# Nanobody variants against the flavin-dependent monooxygenase reductase subunit HsaB

The target, HsaB from Streptomyces: MAVGPEAFREFFGSVPTAVAVVTTVGPDGRPLGFTCNAFCSVSLDPALLLVSVDEGSRTLPAVLGSEAFALHLLSAEGGEKLARTFAGRSDWKFDGVAWRRGETVPDCPVLLDGVLAHVECTLERSILAGDHRLLIGRMEQVRMREETRPLLYRRGAFGAWGAAVAETAARP

The starting nanobody, numbered sequentially like the target: EVQLVESGGGVVQPGGSLRLSCVASRIDVRDNIMAWYRQTPGNQRDWLATISRRGITFYADSVKGRFTVSRDNAKNTVYLQMNSLRPEDTALYYCRDITHDYWGQGTLVTVSS

All structures here are computed models of target and binder together, and every binding outcome is a prediction from them, not a measurement.

## CDR2 and CDR3 contacts

Problem: Binder Arg53 hydrogen-bonds to the backbone of target Ser66 and forms a salt bridge with Asp107, while binder Ile98 rests on target Gly29. What do the replacements R53E and I98L do together?

Solution: They are predicted to destabilize the complex greatly, so the starting design remains the reference. No reliable pose emerges. Glutamate would put a negative charge near target Asp107, a plausible cause, though Leu98 may contribute.

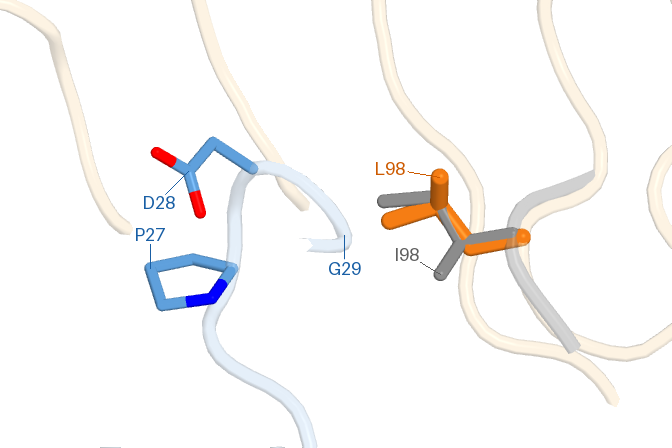
I98L near target Pro27, Asp28 and Gly29, overlaid on the earlier pose, with the old side chain gray, the new one orange and target residues blue. Throughout, dashed lines are the polar contacts of just the one model drawn; the text counts only contacts that most of the models share.

Problem: Binder Ser52 sits against target Gly65, and binder Arg54 packs and pairs its charge with target Glu67. How does a variant with S52K and R54S fare?

Solution: It is far less likely to bind, by the model, and is dropped. Its placement is uncertain. Serine cannot form the salt bridge, and lysine may bring an unpartnered charge against the target helix, but their effects cannot be separated.

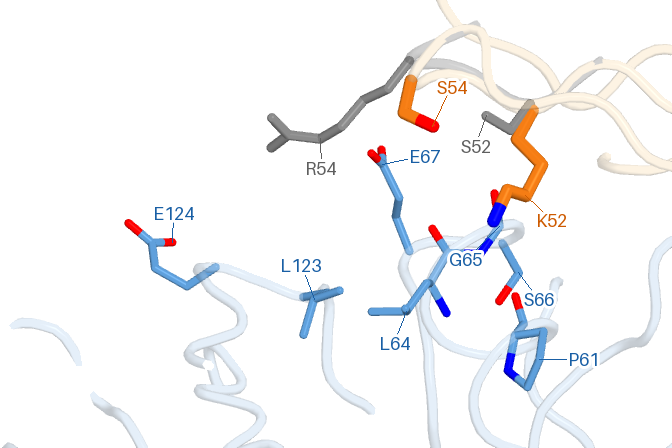
S52K and R54S overlaid on the earlier pose, near target Gly65, Ser66 and Glu67.

Problem: Binder Thr50 packs against target Pro27 and hydrogen-bonds to its backbone. What follows from T50N?

Solution: Strong destabilization is predicted, and threonine stays. The model cannot place the variant with confidence. Asparagine can also donate a hydrogen bond, so the site probably depends on threonine's compact shape and the exact position of its hydroxyl.

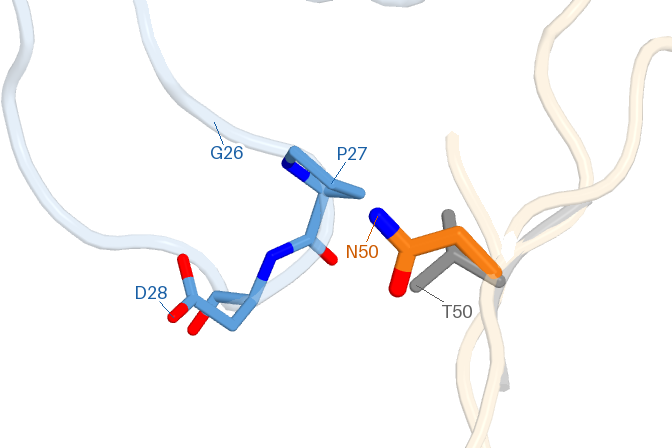
T50N overlaid on the earlier pose, beside target Gly26, Pro27 and Asp28.

Problem: Binder Asp101, in CDR3, has no consistent contact with the target. Does D101H matter?

Solution: The variant is more likely to bind, by the model, and becomes the reference. The binder's new His101 packs against the target's Arg101. Histidine's flat ring may suit the flat guanidinium group of arginine.

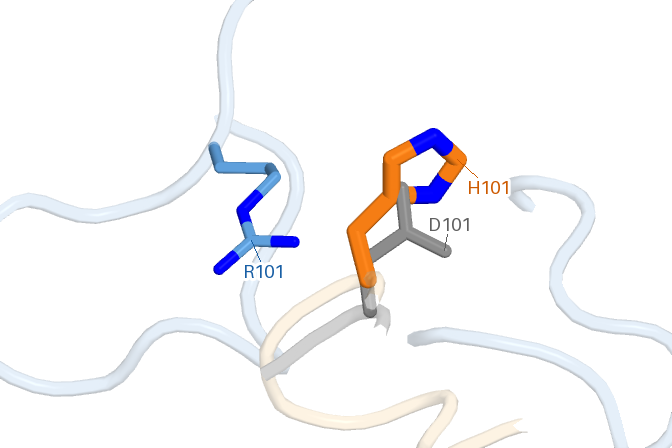
Binder replacement D101H beside target Arg101.

Problem: Binder Ile98 contacts target Gly29, and binder His101 lies against target Arg101. What happens with I98N and H101E?

Solution: The pair is predicted to destabilize the complex severely and is discarded. No dependable pose is found. Asparagine makes a nonpolar contact polar, and glutamate removes the ring, although its charge might seem to suit arginine. Either change could be responsible.

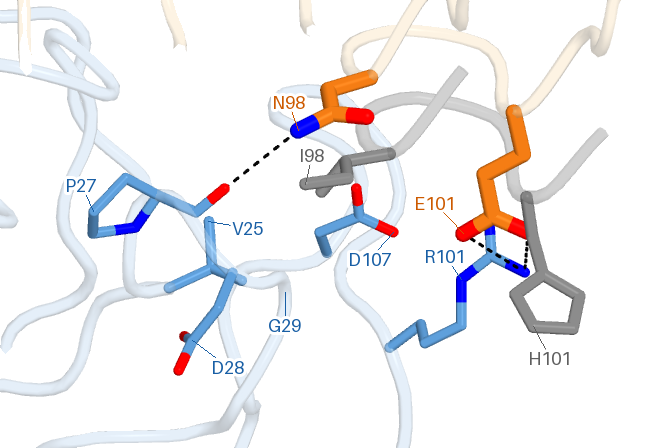
I98N and H101E with target residues including Gly29 and Arg101.

## Around the target's Pro27 loop and Gly65 helix

Problem: Binder Phe58 touches both Pro27 and Gly65 of the target. What is the effect of F58V?

Solution: By the model, binding becomes much less likely, so the reference keeps Phe58. The variant has no trustworthy pose. In this reference, the phenyl ring may supply coverage of the two target residues that the shorter valine cannot.

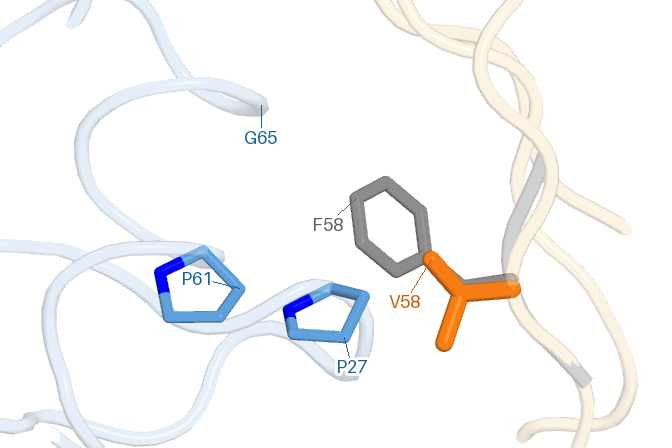
F58V with target Pro27, Pro61 and Gly65.

Problem: Binder Thr50 offers target Pro27 both packing and a backbone hydrogen bond. How does T50Y compare?

Solution: This replacement is predicted to destabilize the complex sharply and is not kept. The binder's position is left unresolved. Tyrosine has a hydroxyl too, but carries it much farther out, on a ring that probably crowds the loop.

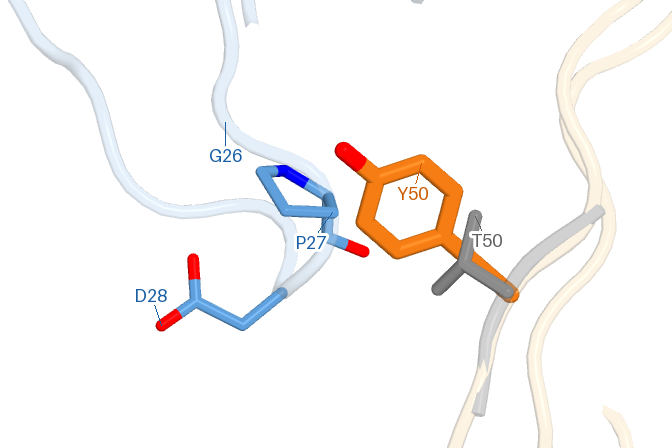
T50Y overlaid on the earlier pose, next to target Gly26, Pro27 and Asp28.

Problem: Binder Ser52 packs only against target Gly65. What does S52Y do?

Solution: It is predicted to stabilize the complex, and the reference now carries Tyr52 along with His101. Tyrosine contacts target Pro27, Gly65 and Ser66, while binder Phe58 gives up its contact with Gly65. The broad ring seems to span the space between loop and helix, where glycine's lack of a side chain allows a close approach.

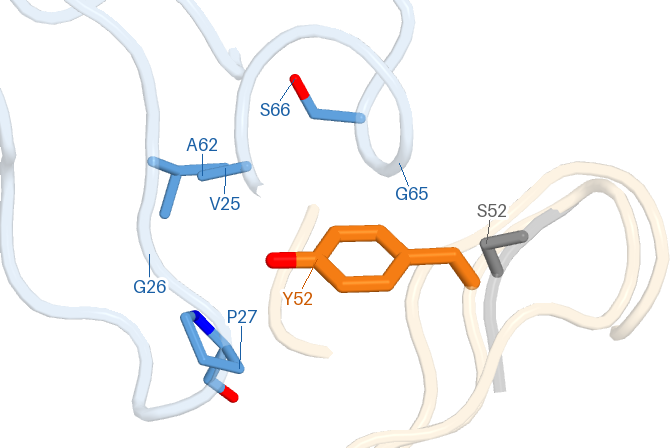
S52Y among target residues including Pro27, Gly65 and Ser66.

## CDR3 beside target Pro106 and Asp107

Problem: Binder Thr99 packs on target Pro106 and Asp107, hydrogen-bonds to Asp107, and uses its backbone to bond to target Arg101. What changes with T99S?

Solution: The variant is about as likely to bind, by the model, and the reference stands. Serine keeps both hydrogen bonds but loses the packing, and binder Tyr52 gains a hydrogen bond to the backbone of target Val25. Threonine's methyl group appears dispensable, or the new bond may offset its loss.

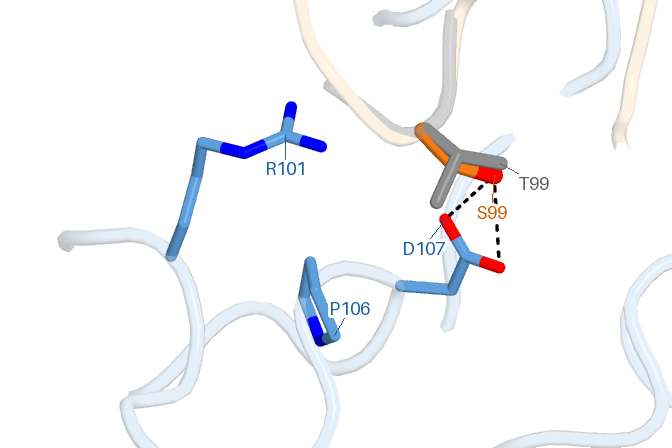
T99S with target Arg101, Pro106 and Asp107.

## CDR2 and CDR3 along the loop, helix and strand

Problem: Binder Thr50 bonds to and packs on target Pro27, whereas binder Ile56 only grazes target Gly65. What comes of T50I with I56V?

Solution: The model makes this variant far less likely to bind, and it is set aside. It yields no convincing pose. Isoleucine branches like threonine but lacks the hydroxyl, which makes it the likelier cause, though I56V is not tested alone.

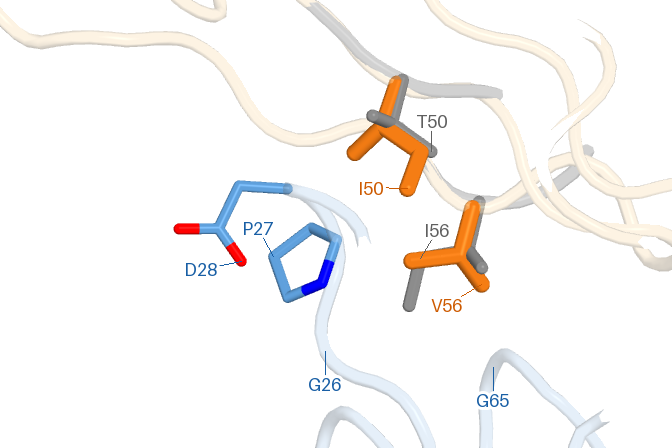
T50I and I56V overlaid on the earlier pose, with target Pro27, Asp28 and Gly65.

Problem: Binder Tyr52 covers target Pro27, Gly65 and Ser66, and binder His101 both packs on and hydrogen-bonds to target Arg101 in this reference. How do Y52L and H101Y fare?

Solution: A large destabilization is predicted, and neither is adopted. The binder shifts: Leu52 meets target Val25, Ser66 and Asp107, and Tyr101 finds no lasting contact. Binder Arg53 gains contacts with target Pro106 and Asp107, and binder Arg54 with the backbone of target Ser66.

However, binder Ile33 leaves target Ser66, and framework residues Tyr37 and Trp47 lose their hydrogen bonds to the backbones of target Asp28 and Pro27. The new contacts apparently cannot replace that hold on the loop.

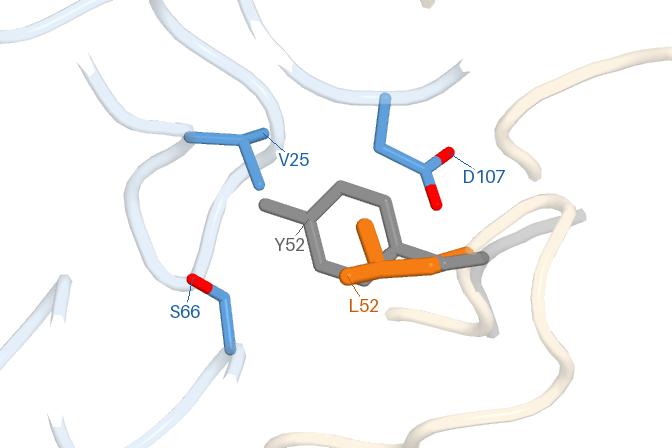
Y52L with target Val25, Ser66 and Asp107, the old binder overlaid on the new pose.

Problem: Binder Thr50 lies against target Pro27, bonded to its backbone. What about T50F?

Solution: Binding is much less likely, by the model, and Thr50 remains. No pose is well supported. Aromatic rings often pack well on proline, but this one probably lacks room, and it cannot supply the hydrogen bond.

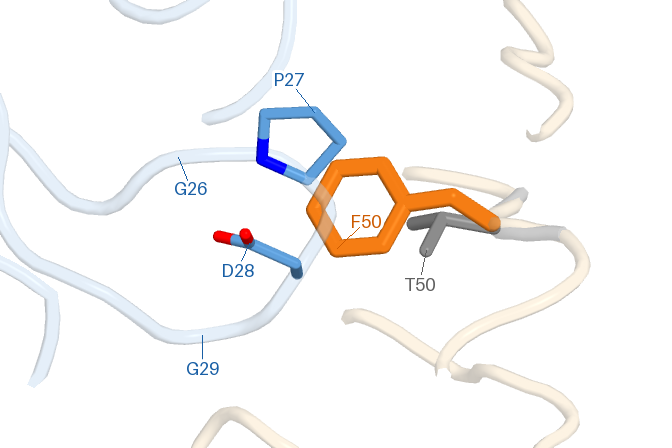
T50F overlaid on the earlier pose, along target Gly26 to Gly29.

Problem: Binder Phe58 now rests on target Pro27 and Pro61, and binder Ile98 on target Gly29. What is the result of F58L with I98D?

Solution: Together they are predicted to destabilize the complex heavily, leaving the reference unchanged. The model settles on no clear arrangement. Aspartate would put a negative charge at a nonpolar contact near target Asp28, which may be the larger cost, but Leu58 cannot be cleared.

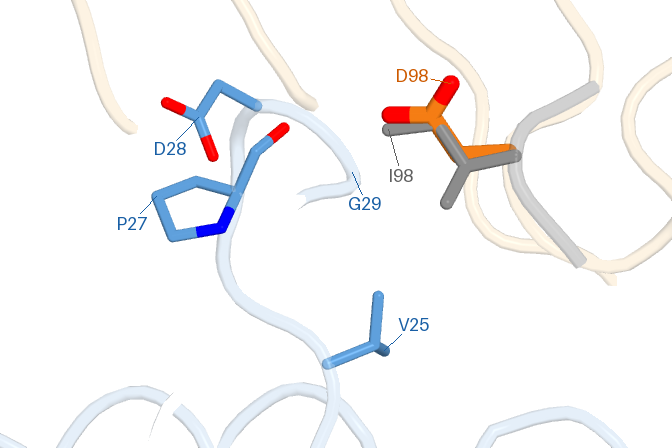
I98D overlaid on the earlier pose, near target Pro27, Asp28 and Gly29.

## CDR2 toward target Glu67 and its neighbors

Problem: Binder Arg54 packs against target Glu67 and forms a salt bridge with it. What does R54M do?

Solution: Predicted stability is essentially unchanged, and the reference keeps arginine. Methionine still packs on Glu67, without the salt bridge. A long side chain may therefore matter more here than charge.

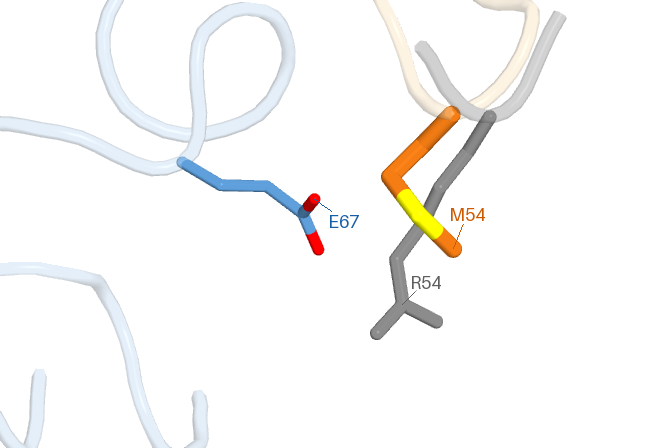
R54M beside target Glu67.

Problem: Binder Tyr52 spans target Pro27, Gly65 and Ser66, while binder His100 just brushes target Arg101. How does the complex respond to Y52H and H100D?

Solution: It is predicted to be greatly destabilized, and the variant is dropped. No credible pose results. Histidine's smaller, more polar ring may fill tyrosine's space poorly, though the added charge of Asp100 could also be involved.

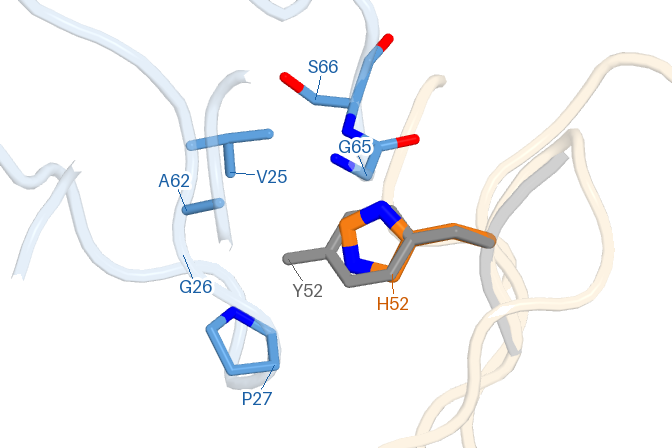
Y52H overlaid on the earlier pose, with target Pro27, Gly65 and Ser66.

Problem: Binder Arg54 packs and pairs with target Glu67, and binder Phe58 contacts target Pro27 and Pro61. What do R54K and F58V do together?

Solution: This variant is more likely to bind, by the model, and becomes the reference. Lysine retains both the packing and the salt bridge, while valine touches only Pro27. The contacts do not explain the gain, and neither replacement can take sole credit.

F58V alone was predicted to be very damaging when the binder still had Ser52. Tyr52 now covers target Pro27 and Gly65, which may make the second ring unnecessary, although Lys54 could also play a part.

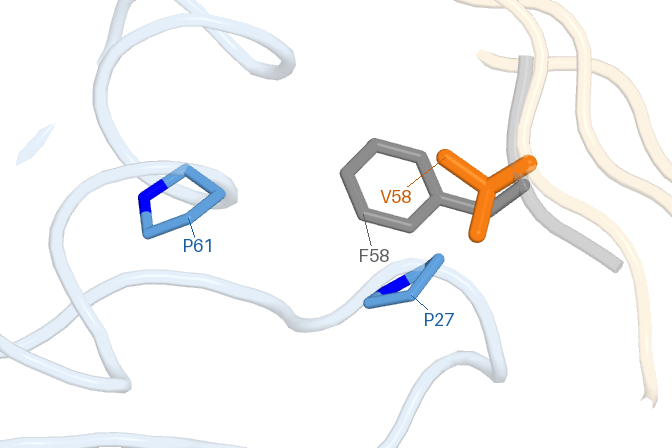
F58V with target Pro27 and Pro61.

## The whole interface

The best design overall carries S52Y, R54K, F58V and D101H. By the model, it is far more likely to bind than the starting nanobody, and its interface is confidently predicted.

Its sequence: EVQLVESGGGVVQPGGSLRLSCVASRIDVRDNIMAWYRQTPGNQRDWLATIYRKGITVYADSVKGRFTVSRDNAKNTVYLQMNSLRPEDTALYYCRDITHHYWGQGTLVTVSS

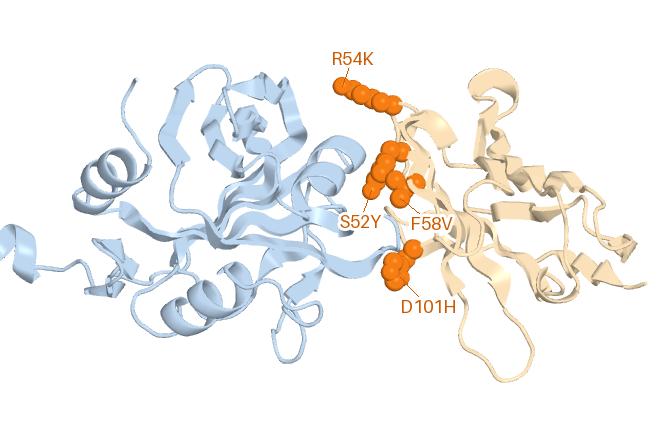
The final complex, with the target pale blue, the binder pale orange and side chains that differ from the start as orange spheres.

The predictions favor a close hold on the target's Pro27 and Asp28 loop, with binder Tyr37, Trp47 and Thr50 bonding to its backbone. Position 50 appears to need threonine's small size and hydroxyl. Beside it, they favor tyrosine at 52 to span loop and helix, with binder Ile33 also resting on target Ser66. Valine suffices at 58 in the company of Tyr52 and Lys54.

Against the target's acidic residues, the favored binder keeps Arg53 for Asp107 and a long side chain at 54 for Glu67, where charge seems optional. In CDR3 it keeps nonpolar Ile98 on target Gly29 and threonine or serine at 99, bonding to target Arg101 and Asp107. Histidine is favored over aspartate at binder position 101, though its packing on target Arg101 is not among the final model's main contacts.

The predictions argue against asparagine or aromatic rings at 50, and against valine at 58 while 52 is still serine. Acidic residues at 53, 98, 100 or 101, and lysine, leucine or histidine at 52, also warrant caution, though each of those replacements was modeled only alongside another.